Binder design against an Acidovorax Rhs element Vgr protein

Target sequence (possibly a single domain of the protein): MNSGGDRLLATMGPARLSHPEQYGTIMDDLANKGVDVRFTEGQFAYGPSATRGVPGNLVLDPDASMSALRHEYGHFLDDQALGFPGQRFYYESPDFRLASEPSQYLGEIRTARQLGDDAARAQLIRDYLGEKSYLIDRYYFTQDGKPIPYGTLR

Starting minibinder, 91 residues: MTEKNKETIKEIKDKLEENGSIEVEELAELLSKLNARIIASIRPDPDGEEILYLSIFDKETEETEDLFITVEDAEKARKVLKGVPDLQFYN

A model of the two together, with the target as the first chain:
């Protein structure tokens, strides 16, 4: 989930305009695969289905940049690669979530670097690290997990 | 991760493992040598121990290293660590 919005929109413009063929290919794939796609201003999310074997849903700003679209499409591709295991799998697999959910920011960070957009890159790095911190808080500090510290800070 | 950052992170880990502890000012000095962006958070674990979480993003290789460190004095730790370049507290 990208709570910081679309960091590369100003530089890239909407994907529908900047990458019309790639946009179309992704939208066609989502439709062909049965993903429920909805357009809502300011929202960016792919959510797995509660039901095993069923694709999830994708919510996207209609003017999403190609970077934001790839981020959410990447979550769909990860879910598909696992065979659509259902929401319960993710709740029961915190180490997997921590390894996989922030990773779509790495693609956006690389895109920002390639475009020379240093301000967006800095924001995306903070988004990536913030997502990791959020997942650590949710699964290691408020779930049955407990971190193993290296030692004590005095 | 760059070799320089690996060596600095190894020094932090070695001091913690060998001595059981590191002074917050020394940690801040070592973190300041990194070419990295750093997110920090301090919060209690399920047993109530205050834990510092550091995620260190190497600016050159775009790889990360995560560290957990028990904190004796969270107020002091926040004050000193806020002085580290490119470090922000998530909370």
């Amino acid at each position: 989930m990208n709570s910081g919005g679309d960091r590369l929109l100003a530089t890239m413009g909407p994907a529908r305009l900047s990458h019309p063929e790639q946009y179309g290919t992704i939208m066609d794939d989502l439709a062909n695969k049965g993903v429920d796609v909805r357009f809502t201003e300011g929202q960016f999310a792919y959510g797995p289905s509660a039901t095993r074997g069923v694709p999830g849903n994708l919510v996207l700003d209609p003017d999403a940049s190609m970077s934001a679209l790839r981020h959410e499409y990447g979550h769909f591709l990860d879910d598909q690669a696992l065979g659509f295991p259902g929401q319960r799998f993710y709740y029961e697999s915190p180490d997997f979530r921590l390894a996989s959910e922030p990773s779509q920011y790495l693609g956006e960070i690389r895109t920002a670097r390639q475009l020379g957009d240093d301000a967006a890159r800095a924001q995306l790095i903070r988004d990536y690290l913030g997502e990791k911190s959020y997942l650590i808080d949710r699964y290691y500090f408020t779930q049955d997990g407990k971190p193993i510290p290296y030692g004590t800070l005095r | 991760m760059t070799e320089k950052n690996k060596e600095t992170i190894k020094e932090i880990k070695d001091k913690l493992e060998e001595n059981g502890s590191i002074e917050v000012e020394e940690l801040a000095e070592l973190l300041s040598k990194l070419n990295a962006r750093i997110i920090a958070s301090i919060r209690p674990d399920p047993d109530g121990e205050e834990i510092l979480y550091l995620s260190i993003f190497d600016k050159e290789t775009e790889e990360t290293e995560d560290l957990f460190i028990t904190v004796e004095d969270a107020e002091k730790a926040r004050k000193v660590l806020k002085g580290v370049p490119d470090l922000q507290f998530y909370n």

The site has a helical part and a loop part. The target's helices present the arginines R113, R121 and R126, a hydrophobic patch of I109, I125, Y128 and L129, and then K132, S133, I136 and D137. The binder lays a β-sheet across them. The target's C-terminal loop runs from F141 past K146 to the tail, Y150 through R154, which forms backbone hydrogen bonds with the binder. Every structure and outcome here is computed, and nothing has been measured. Each variant is built on the baseline, meaning the best design so far, and compared with it. Mutations always refer to the binder.

Variant 1. P46K changes a loop proline that rests against the target's F141 and K146. Predicted binding is reduced, and the starting design remains the baseline. The lysine reaches the target's D144 instead, and the binder's neighboring D47 stops leaning on K146. The new contact may be a poor trade for the proline's fit in this design.

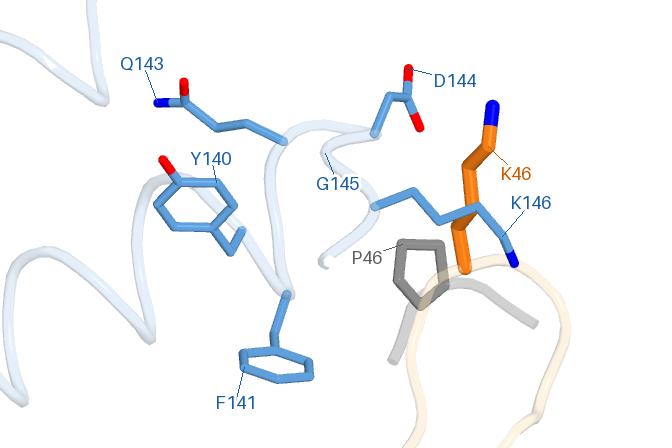
P46K is shown near the target's F141, D144 and K146, with the old side chain in gray, the new one in orange and target residues in blue. These views use one predicted model apiece and draw its polar contacts as dashes; the description keeps to bonds found in a majority of the models.

Variant 2. K13I/Y90W alters a helix 1 lysine that lies against the target's Y150 and hydrogen bonds to it, and a tyrosine that covers the target's G130, S133 and Y134. The pair reduces predicted binding and is dropped. I13 keeps the contact with Y150 but cannot make the side-chain hydrogen bond, while W90 loses Y134. Either loss could be responsible.

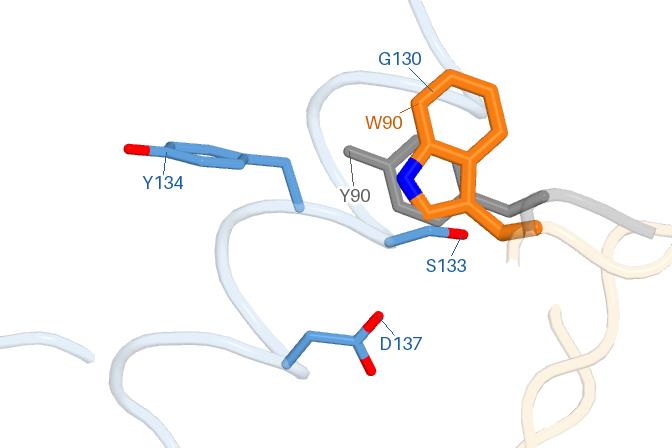
Y90W is shown with the target's G130, S133, Y134 and D137.

Variant 3. E62L replaces a strand 3 glutamate that forms salt bridges with the target's R113 and R121. Predicted binding is improved, and this becomes the baseline. The leucine sits against the target's I109, R110 and R113, taking over the I109 contact from the binder's F57, while the binder's Y90 gains a hydrogen bond to D137. Arginine has a long aliphatic stem, so hydrophobic contact here plausibly makes up for the lost salt bridges.

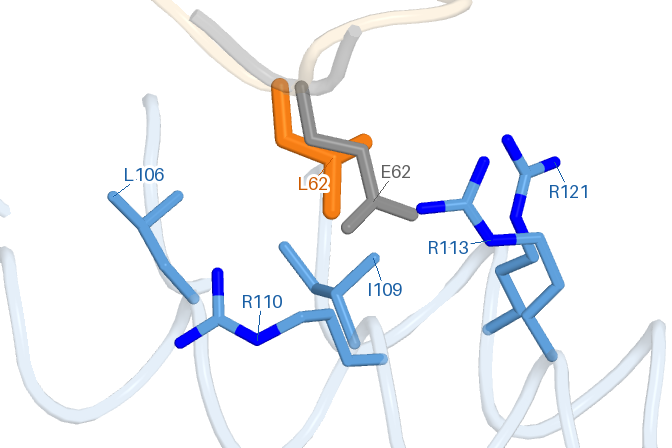
E62L is shown with the target's I109, R110, R113 and R121.

Variant 4. K59L/L62E changes a loop lysine that now only grazes the target's R113 and R121, and turns the leucine lying on I109, R110 and R113 back into glutamate. Predicted binding is greatly improved, and the variant is carried forward. E62 recovers its salt bridges, the binder's F57 returns to I109, and the backbone of L59 hydrogen bonds to R121. This sequence differs from the start only by K59L, so that mutation accounts for the net gain. The starting lysine made the same backbone bond, which suggests that the benefit comes from removing a positive charge beside the target's arginines.

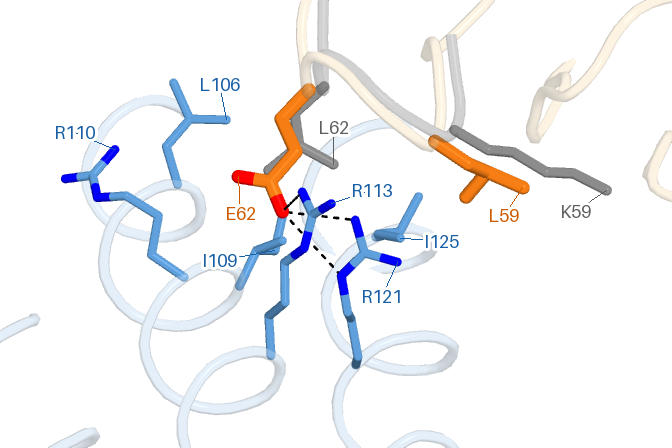
K59L and L62E are shown with the target's I109, R113, R121 and I125.

Variant 5. Y53H puts a smaller ring in place of a strand 2 tyrosine that covers the target's S133 and I136. The result is reduced predicted binding, so the baseline stands. Histidine hardly reaches either residue, and several contacts elsewhere lapse, including that of the binder's R37 with L129. The larger, less polar tyrosine ring probably fills this space better.

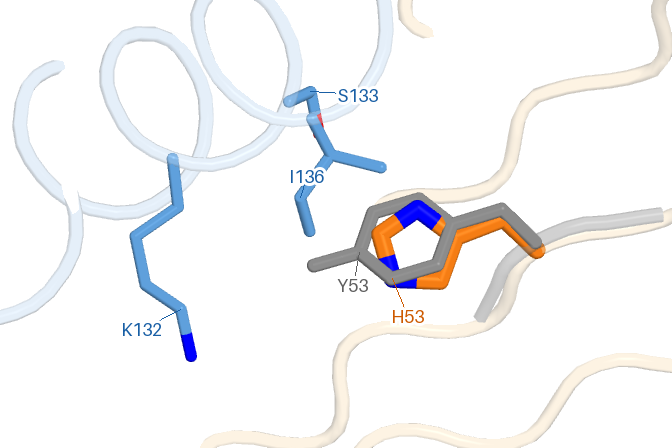
Y53H is shown with the target's K132, S133 and I136.

Variant 6. E17M/S55F replaces a helix 1 glutamate at the fringe of the target's Y150 and a strand 2 serine that hydrogen bonds to the target's K132. Predicted binding is greatly reduced, and neither mutation is kept. M17 settles against Y150, and F55 contacts Y128, L129 and K132, but the hydrogen bond is gone. A likely explanation is that a bulky ring crowds the interface and deprives K132 of a polar partner, although a contribution from E17M cannot be excluded.

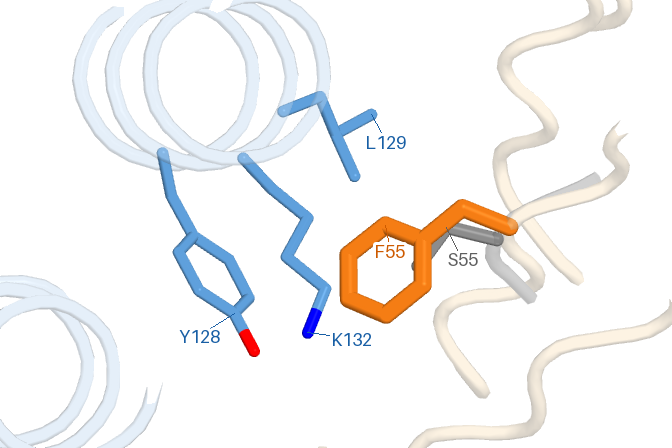
S55F is shown with the target's Y128, L129 and K132.

Variant 7. T70V/Y90R changes a strand 3 threonine that touches the target's P149 and bonds through its backbone to G151 and L153, along with the tyrosine lying on the target's S133 and Y134. Predicted binding is essentially unchanged, and the baseline is retained. Valine has nearly the shape of threonine and preserves its contacts, as expected when the main chain makes the hydrogen bonds. R90 keeps S133 and trades Y134 for G130, so losing Y134 need not be costly.

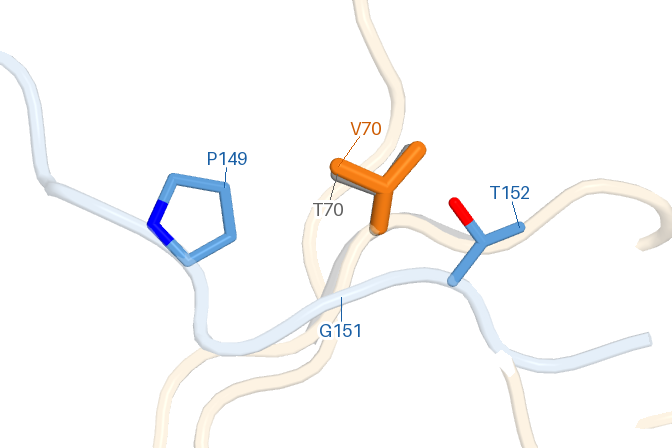
T70V is shown with the target's P149, G151 and T152.

Variant 8. L16F/S21Q enlarges a helix 1 leucine next to the target's Y150 and G151, and a loop serine that contacts the target's T152 and hydrogen bonds to R154. The pair leaves predicted binding about the same and is not adopted. F16 extends to T152, while Q21 reproduces the serine's interactions. There seems to be room beside the tail for larger side chains, with little reward for using it.

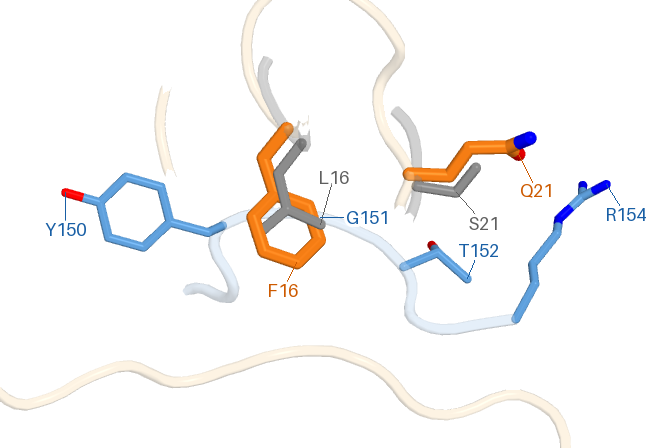
L16F and S21Q are shown with the target's Y150, G151, T152 and R154.

Variant 9. P46K is made again, now in the K59L background, where the proline touches the target's F141, T142, Q143 and K146. Predicted binding is about unchanged, and the proline stays. The lysine only skims F141 and Q143 through G145. The contacts do not explain why this costs less than in variant 1, but in neither background does lysine help.

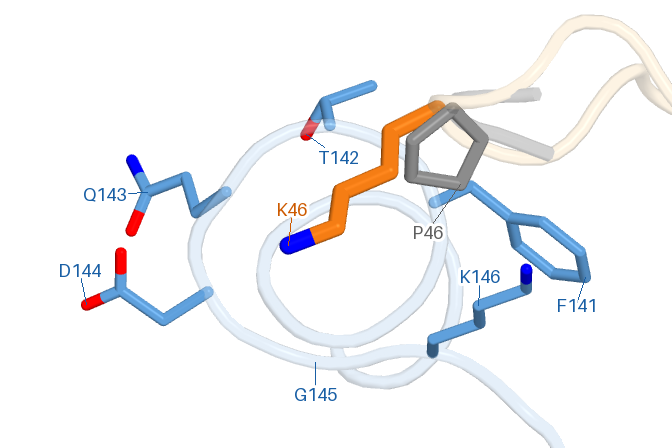
P46K is shown with the target's loop from F141 to K146.

Variant 10. L27I/L81M changes a helix 2 leucine that contacts the target's L153 and a helix 3 leucine that lies just at the edge of it. There is no appreciable change in predicted binding, so the baseline holds. I27 maintains the contact, and M81 remains marginal. Both swaps conserve hydrophobic character, which probably leaves the surroundings of L153 much as they were.

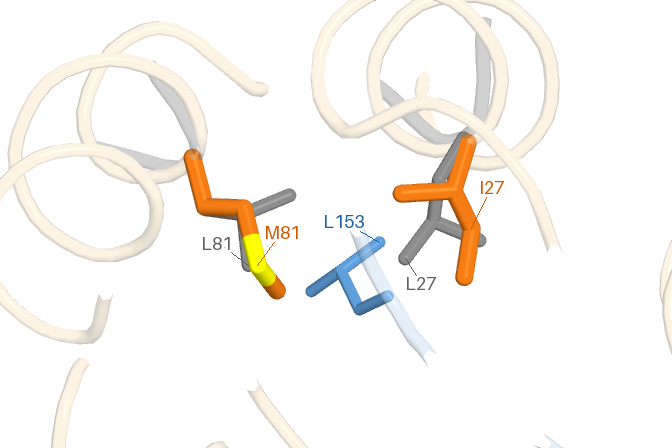
L27I and L81M are shown with the target's L153.

Variant 11. K13I/R37M replaces the lysine against the target's Y150, which has no hydrogen bond to it in this baseline, and a strand 1 arginine that touches the target's I125 and L129 while sitting close to R126. Together they improve predicted binding and form the new baseline. I13 stays on Y150, and M37 nestles against A122, I125 and R126. Methionine plausibly helps by keeping a long, flexible side chain on the hydrophobic patch without repelling R126. K13I also appeared in the unfavorable variant 2, which points toward R37M, but neither mutation is tested alone.

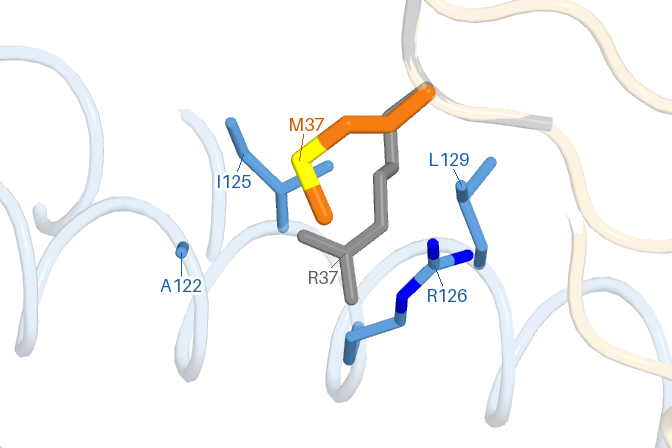
R37M is shown with the target's A122, I125, R126 and L129.

Variant 12. R43A truncates a strand 1 arginine that touches the target's F141 and engages D137 through both a salt bridge and a hydrogen bond to its backbone. Predicted binding is roughly unchanged, and the arginine is retained. Alanine keeps only F141, and the binder's D47 also loses its salt bridge to K146. These ion pairs apparently add little net benefit, perhaps because water competes well for the charged groups.

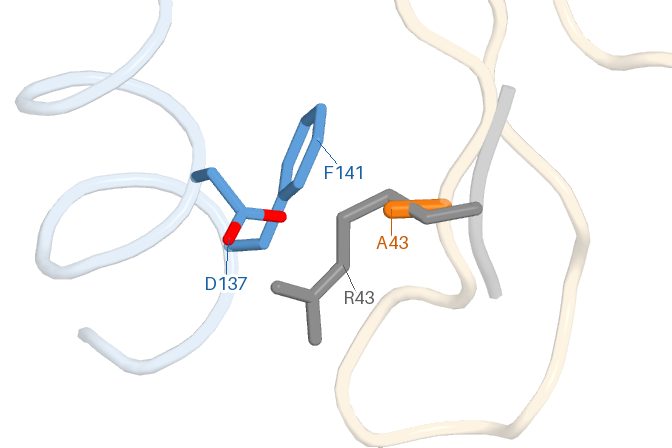
R43A is shown with the target's D137 and F141.

Variant 13. M37W/T64F puts aromatic rings in place of the methionine on the target's A122, I125 and R126, and of a strand 3 threonine that touches the target's Y128 and hydrogen bonds to K132. Predicted binding is sharply reduced, and the variant is set aside. W37 has the same neighbors as methionine, and F64 lies against Y128 and K132 without the hydrogen bond. The binder's E60 also loses its salt bridge to R113. Either ring may be too large, though it is suggestive that variant 6 likewise replaced a hydroxyl partner of K132 with phenylalanine.

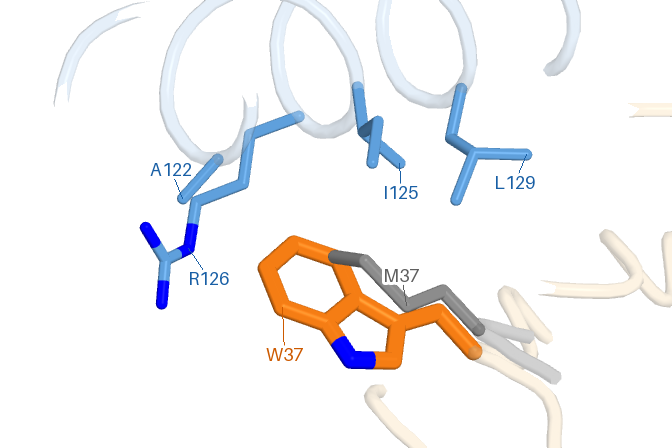
M37W is shown with the target's A122, I125, R126 and L129.

Variant 14. P46Q/E72K changes the proline against the target's F141, T142, Q143 and K146, and a loop glutamate that touches the target's T152 and R154 and shares a backbone hydrogen bond with L153. With reduced predicted binding, the pair is not carried forward. Q46 exchanges the proline's contacts for a hydrogen bond to the Q143 backbone. K72 keeps T152 and the backbone bond but loses R154. Reversing the charge beside that arginine is a plausible cause, as is the loss of the proline's fit.

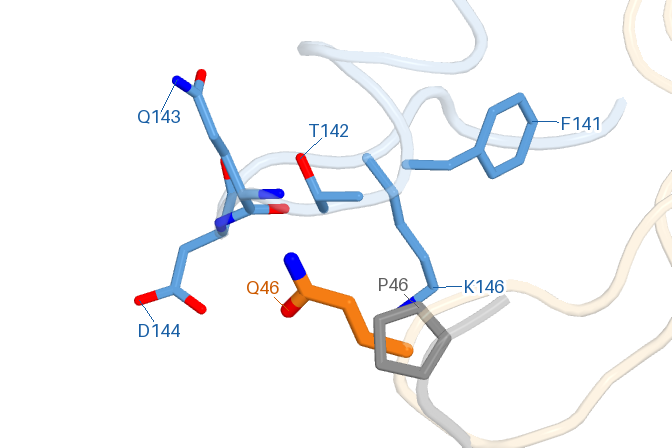
P46Q is shown with the target's F141, T142, Q143 and K146.

Variant 15. L67W/I69W enlarges two strand 3 residues, a leucine against the target's Y150 and an isoleucine against its T152 and L153. Predicted binding stays about level, and so the baseline is kept. W67 still meets Y150, while W69 holds L153 but gives up T152. As in variant 8, the region around the tail seems to accommodate bulk without benefiting from it.

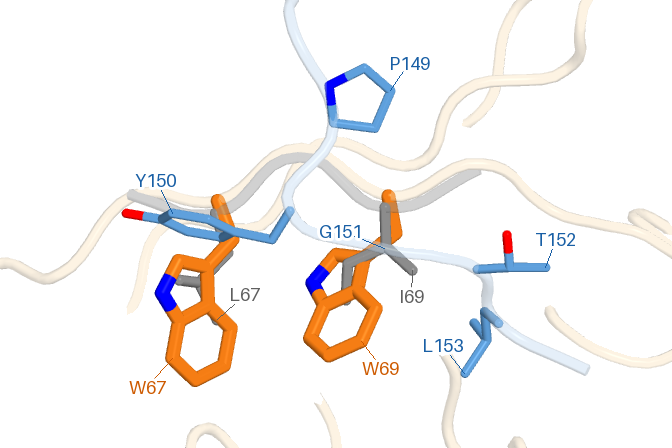
L67W and I69W are shown with the target's Y150, T152 and L153.

The best design overall is variant 11, which carries K13I/R37M/K59L relative to the start. Its predicted binding is greatly improved over the starting design, and its interface is modelled with confidence.

Final sequence: MTEKNKETIKEIIDKLEENGSIEVEELAELLSKLNAMIIASIRPDPDGEEILYLSIFDLETEETEDLFITVEDAEKARKVLKGVPDLQFYN

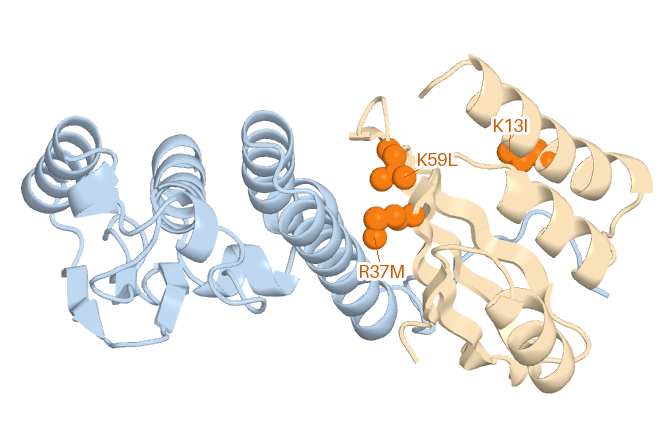
The final complex is shown with the target in pale blue, the binder in pale orange and the side chains that differ from the start as orange spheres.

Against this target, the predictions favor a binder that keeps positive charge away from the arginines of the helical face. The clearest evidence is for leucine in place of lysine at binder position 59, near the target's R113 and R121. Methionine at 37, near R126, fits the same pattern, though its gain is shared with K13I. Glutamates at 60 and 62 supply the complementary charge. Leucine at 62 is favored while K59 is present, but the L59 and E62 combination does much better.

In the middle of the modelled interface, the binder's F57 and I39 cover the hydrophobic patch, and Y53 is preferred to histidine over the target's S133 and I136. The target's K132 is met by the small polar side chains of S55, T64 and D66. Phenylalanine at 55 or 64 and tryptophan at 37 are best avoided, bearing in mind that each was tried only alongside another mutation.

The target's tail is held by backbone hydrogen bonds from binder positions 20, 22, 68, 70 and 72, with hydrophobic side chains around its Y150 and L153. The predictions support preserving that arrangement, along with P46 and E72, whose replacements never help. They show no gain from extra bulk around the tail, and little dependence on the salt bridge from the binder's R43 to the target's D137.